Biochemist: This site on ORF44 from Lactococcus mixes hydrophobic side chains with threonines and charged residues, so a binder has to cover greasy surface without leaving polar groups unpaired.

The target sequence is: MRIIQGIHINGTDKKKRYWKVPERLETLRIKKGDEVIVKTPEEFSRVKVTKVISSKNDVIKWKGGQLQVKQEILTTVSQEIDRKFIAKKD

The starting nanobody is: EVQLVESGGGLVQPGGSLTLSCAASGFTTSSNELAWYRQAPGKKRELVAYIDDKGESWYMKSVKGRFTISRDNAKNSVYLQMNSLRAEDTAVYYCAALDLSSGRAYWGQGTLVTVSS

How do they meet?

Structural biologist: With each chain numbered sequentially, not by an antibody scheme, the binder's Leu47, Tyr50, Trp58 and Met60 gather around target Phe44. Binder Glu33 pairs with target Arg24, and CDR3 reaches target Thr27 and Gln79. All structures and changes in binding here are computed, not measured.

Biochemist: Is binding lower or higher after E33N/R104F?

Structural biologist: Lower, by prediction. In the parent sequence, Glu33 of CDR1 forms a salt bridge with target Arg24, while Arg104 of CDR3 grazes target Ile81 and Ala87. The mutant has no reliable pose. Losing the charge pair is a plausible cause, but the replacements cannot be separated.

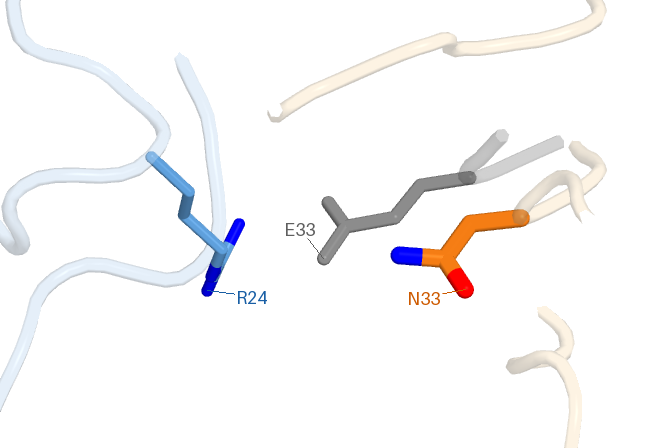
E33N is shown beside target Arg24, with the old side chain gray, the new one orange and the target's residues blue. The close-ups each come from a single predicted structure, whose polar contacts are dashed; the description keeps to bonds found in a majority of the models.

Biochemist: What happens to binding in the E33D/G103F mutant?

Structural biologist: It likely goes down. Aspartate keeps the charge but has less reach toward target Arg24, and phenylalanine may restrict the backbone through which binder Gly103 hydrogen-bonds to target Thr27. Both ideas are inferences, since the mutant cannot be placed with confidence.

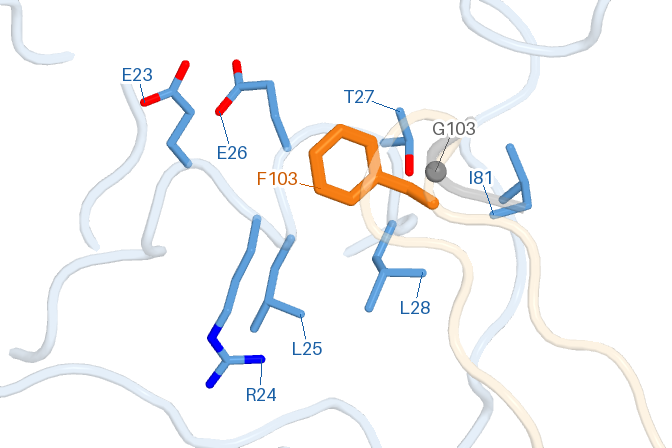
G103F is laid onto the parent pose, near target Arg24, Thr27, Leu28 and Ile81.

Biochemist: Does R104V/A105K hurt binding?

Structural biologist: Yes, it is predicted to hurt badly. Binder Ala105 in CDR3 rests against target Gln79, where a long, charged lysine may not fit, while valine replaces the lightly engaged Arg104. No dependable structure emerges to show which matters.

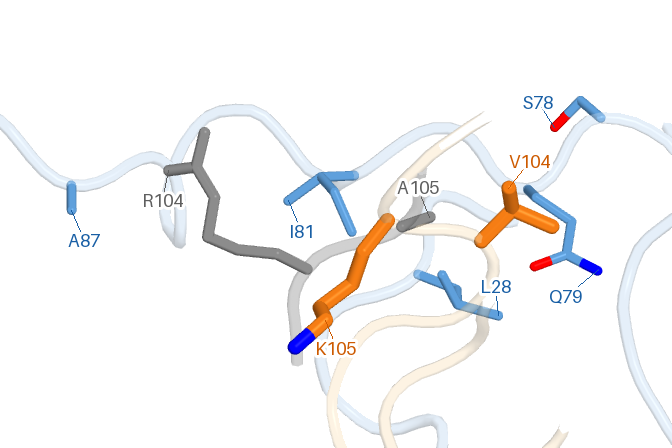
R104V/A105K is overlaid on the parent pose, with target Ser78, Gln79, Ile81 and Ala87.

Biochemist: Can you tell me whether L34Q damages the interface?

Structural biologist: It likely benefits binding, and this mutant becomes the parent sequence. Neither side chain at this CDR1 position keeps contact with the target, so the effect seems indirect. The binder shifts: its Tyr50 gains a hydrogen bond to target Thr75, its Leu98 meets target Leu28, and its Leu100 backbone bonds to target Thr27. In exchange, binder Tyr37 loses its hydrogen bond to target Gln79, Lys44 its salt bridge with target Glu35, and Tyr50 its packing against target Phe44.

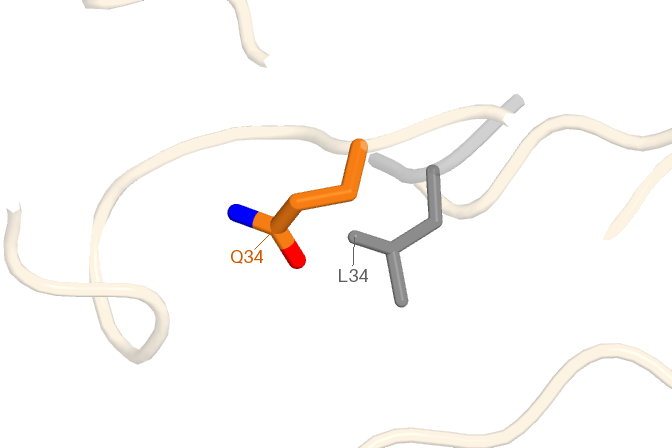
L34Q is shown with no target residue near enough to draw.

Biochemist: Is binding lower or higher after R104D/A105Y?

Structural biologist: Higher, in the prediction, and both replacements carry forward. Binder Ala105 only brushes target Phe85 in the parent. With another shift in pose, Tyr105 lies along target Thr76, Val77 and Ser78, hydrogen-bonding to Thr75 and the Thr76 backbone. Binder position 104 has no lasting contact before or after. The contacts point toward tyrosine, though this pair does not isolate it.

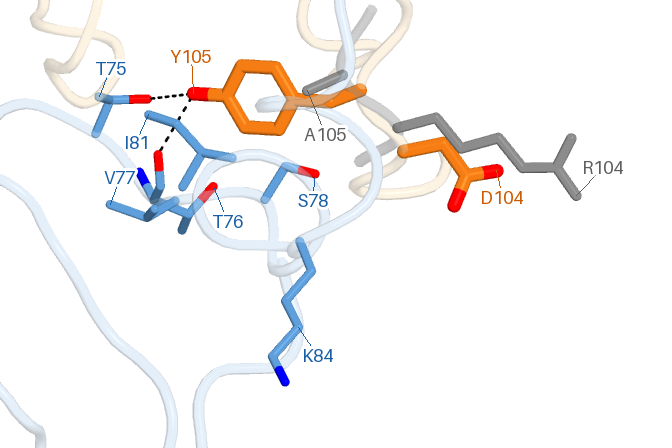
R104D/A105Y appears with target Thr75, Thr76, Val77, Ser78, Ile81 and Lys84.

Biochemist: What happens to binding with D99S?

Structural biologist: It likely goes up, so Ser99 joins the parent sequence. Aspartate and serine at this CDR3 position both just skim target Leu28, and the contacts do not explain the gain.

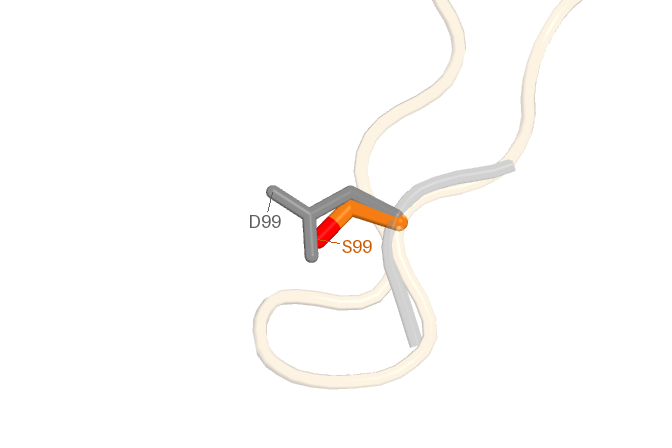
D99S is shown without target residues, none being close enough to draw.

Biochemist: Does Y59M/S99Y hurt binding?

Structural biologist: Yes, modelled binding weakens. Tyr59 in CDR2 lightly touches target Lys39 and Phe44, and methionine keeps only the touch on Phe44. Binder Tyr99 loses serine's faint contact with target Leu28. Such marginal changes leave the cause unclear.

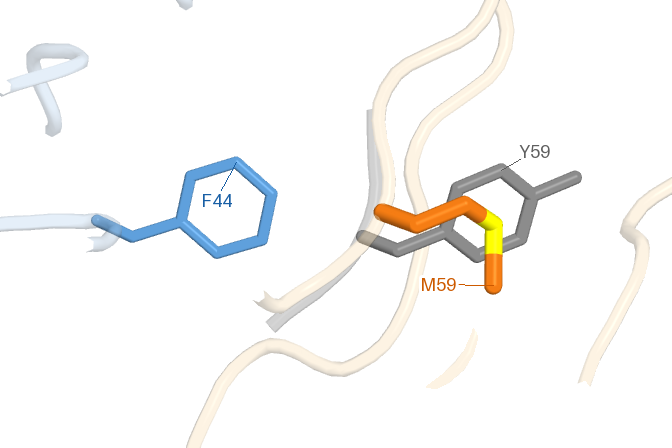
Y59M is shown next to target Phe44.

Biochemist: Would you be able to say whether L100E/Y105L damages the interface?

Structural biologist: Yes, binding likely suffers greatly. Leucine cannot make the hydrogen bonds from binder Tyr105 to target Thr75 and Thr76, and glutamate puts a charge where the CDR3 backbone meets target Thr27. Either could matter, and the mutant's pose is uncertain.

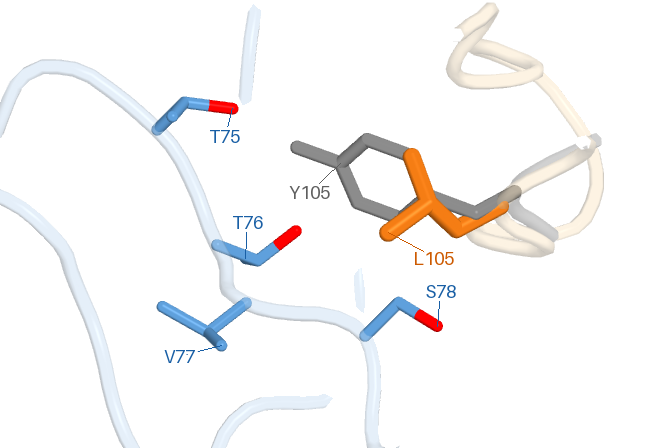
Y105L is laid onto the parent pose along target Thr75 to Ser78.

Biochemist: Is binding lower or higher after E33Q?

Structural biologist: Predicted to be much lower. Glutamine has nearly glutamate's shape but no charge, and it trades the salt bridge with target Arg24 for a hydrogen bond to target Thr75. As the pose moves, binder Tyr50 switches its hydrogen bond from Thr75 to the target Leu74 backbone. Binder Asp52 leaves Arg24 and binder Asp53 pairs with it, but the binder's positive Lys54 also comes close. I infer that the acid is best placed at position 33.

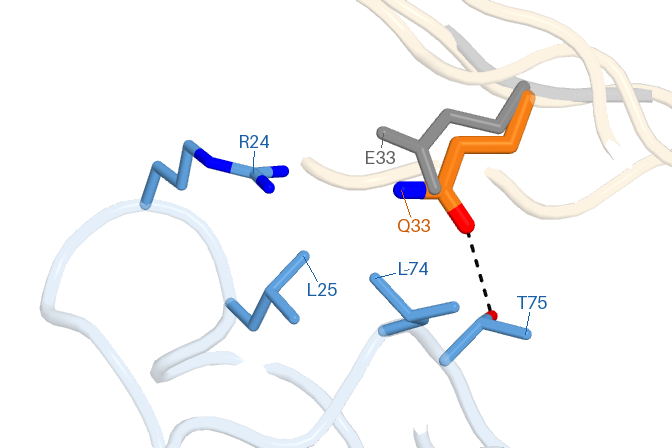
E33Q is shown with the old binder laid onto the new pose, near target Arg24, Leu25, Leu74 and Thr75.

Biochemist: What happens to binding in the Y50M/L100Q mutant?

Structural biologist: It likely drops steeply. Tyr50 in CDR2 presses against target Leu74 and Thr75 and hydrogen-bonds to the latter, whereas methionine has neither ring nor hydroxyl. Glutamine also makes binder position 100 polar. With no trustworthy pose, I cannot divide the blame.

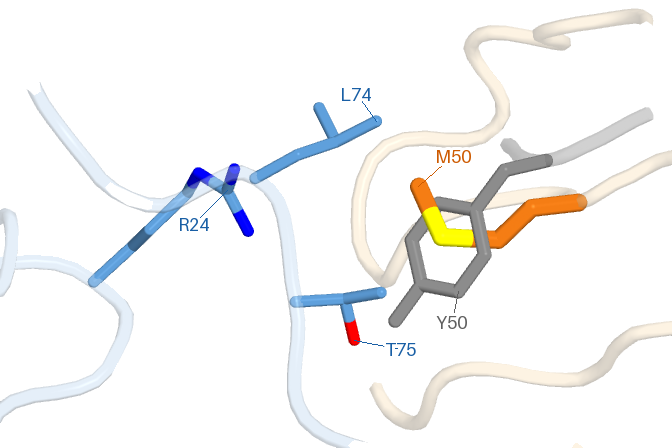
Y50M appears with target Arg24, Leu74 and Thr75.

Biochemist: Does L100E alone hurt binding?

Structural biologist: Yes, the expected loss is large. Binder Leu100 bonds to target Thr27 through its backbone, which glutamate also has, so that contact alone is no explanation. The mutant finds no convincing placement. Perhaps leucine helps shape CDR3, or a charge is costly to shield from water there.

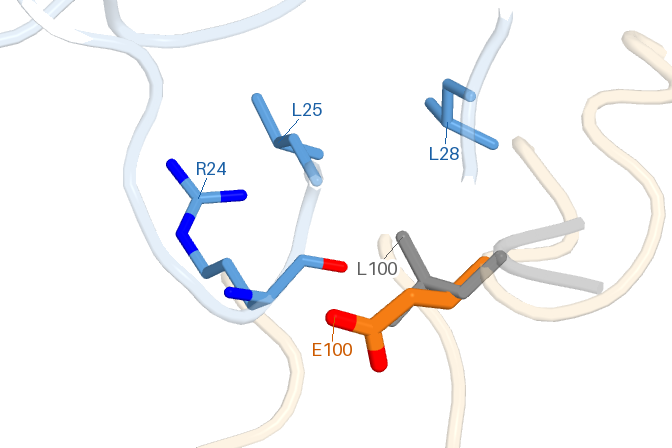
L100E is overlaid on the parent pose beside target Arg24, Leu25 and Leu28.

Biochemist: Can you tell me whether E33Q/Y50T damages the interface?

Structural biologist: Yes, binding likely suffers severely. Binder Gln33 again bonds to target Thr75 instead of pairing with Arg24. Binder Thr50 sits against target Phe44, giving up tyrosine's contacts with Leu74 and Thr75, and in the shifted pose binder Tyr105 loses its bond to Thr75 too. E33Q is very costly alone, so threonine's share is unknown.

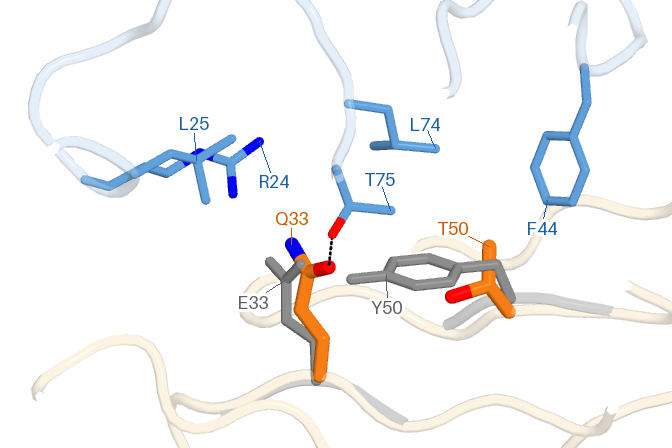
E33Q/Y50T is shown with the old binder laid onto the new pose, among target Arg24, Phe44, Leu74 and Thr75.

Biochemist: Is binding lower or higher after Y50S?

Structural biologist: Far lower, as computed. Serine keeps a hydroxyl but is probably too short to reach target Thr75 or cover Leu74 as tyrosine does, although no reliable pose confirms this. A need for the long aromatic side chain would also fit the methionine and threonine mutants.

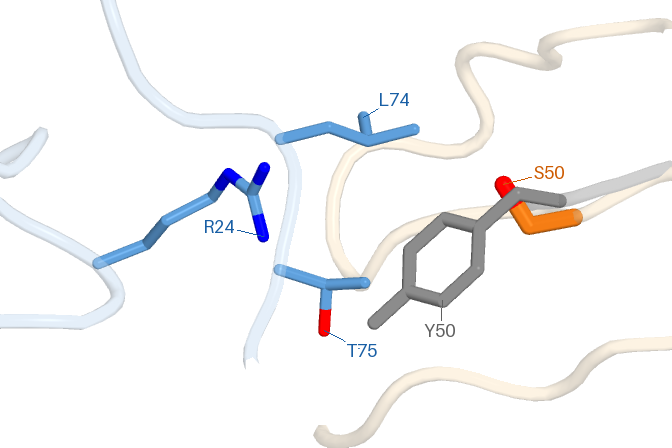
Y50S is laid onto the parent pose near target Arg24, Leu74 and Thr75.

Biochemist: What happens to binding with Y105F?

Structural biologist: It likely falls sharply. Only the hydroxyl is removed, yet the hydrogen bonds to target Thr75 and Thr76 vanish, and the ring merely grazes those residues and target Leu28, Phe85 and Ile86. The binder moves, and a new salt bridge from its Asp104 to target Arg29 does not compensate. The hydroxyl seems to hold the ring where it can pack.

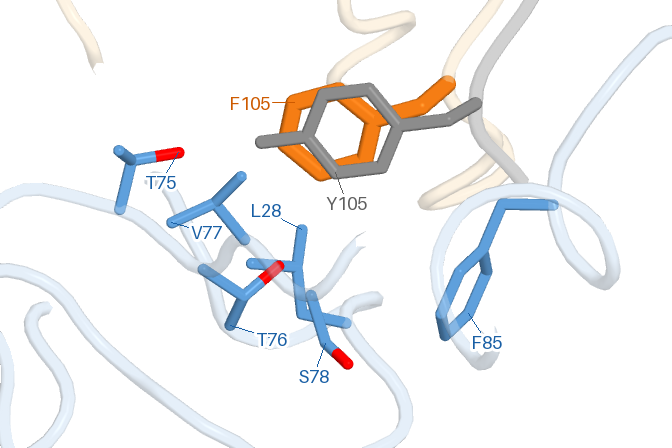
Y105F appears with target Leu28, Thr75 to Ser78 and Phe85.

Biochemist: Does Y105Q hurt binding?

Structural biologist: Yes, predicted binding is much weaker. Glutamine can form hydrogen bonds, but it lacks the rigid ring that tyrosine lays along target Thr76 to Ser78. Its own contacts are unresolved, so I can only infer that polarity is not enough.

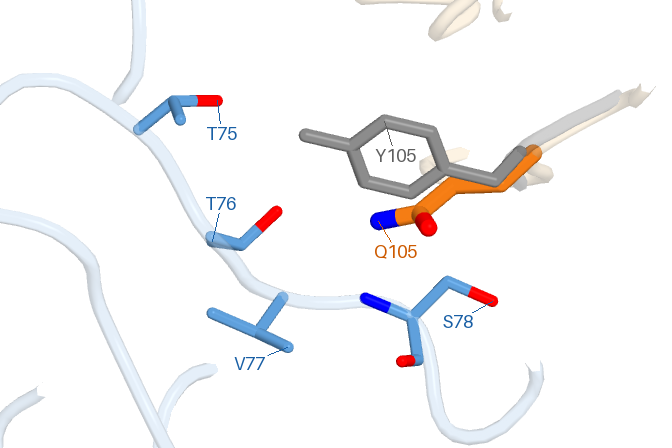
Y105Q is overlaid on the parent pose along target Thr75 to Ser78.

Biochemist: Would you be able to say whether W58I damages the interface?

Structural biologist: Yes, binding likely suffers a great deal. Trp58 in CDR2 spans target Lys39, Phe44 and Leu74. The mutant settles into no clear pose, and isoleucine, though hydrophobic, is presumably too small to cover that patch.

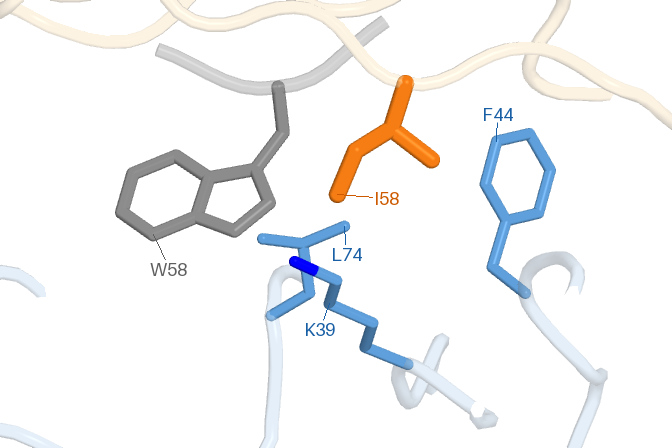
W58I is shown with target Lys39, Phe44 and Leu74.

Biochemist: Is binding lower or higher after L100I/Y105T?

Structural biologist: Much lower, according to the prediction. Threonine's hydroxyl sits close to the backbone and probably cannot reach target Thr75 and Thr76 as tyrosine's does. Isoleucine's branching might also disturb the backbone bond to target Thr27. The pose is doubtful, and neither replacement is isolated.

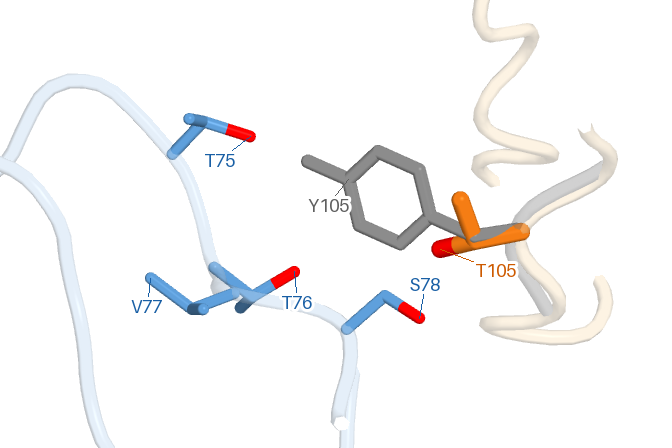
Y105T is laid onto the parent pose beside target Thr75 to Ser78.

Biochemist: Which sequence ranks highest overall?

Structural biologist: The one carrying L34Q/D99S/R104D/A105Y. Its predicted binding is far better than the starting nanobody's, with moderate confidence in the interface.

Its sequence is: EVQLVESGGGLVQPGGSLTLSCAASGFTTSSNEQAWYRQAPGKKRELVAYIDDKGESWYMKSVKGRFTISRDNAKNSVYLQMNSLRAEDTAVYYCAALSLSSGDYYWGQGTLVTVSS

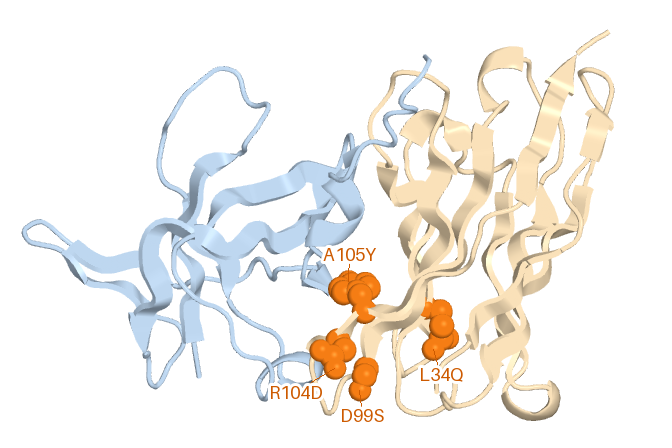
The whole complex shows the target in pale blue, the binder in pale orange and the side chains that differ from the start as orange spheres.

Biochemist: So what does this target want from a binder?

Structural biologist: The predictions favor tyrosines at binder positions 50 and 105, combining ring packing with hydrogen bonds around target Thr75 and Thr76. They favor a broad aromatic, Trp58, over target Lys39, Phe44 and Leu74, a negative Glu33 facing target Arg24, and Leu100 where CDR3 meets target Thr27. Binder Leu47 and Met60 also cover target Phe44, though no mutant tests them. The binder's Gln34 and Ser99 are preferred, apparently indirectly, while Asp104 has no separately established benefit. The changes to avoid, on these predictions, are neutralizing Glu33, shrinking Tyr50 or Trp58, putting an acid at position 100, and taking either the ring or the hydroxyl from Tyr105.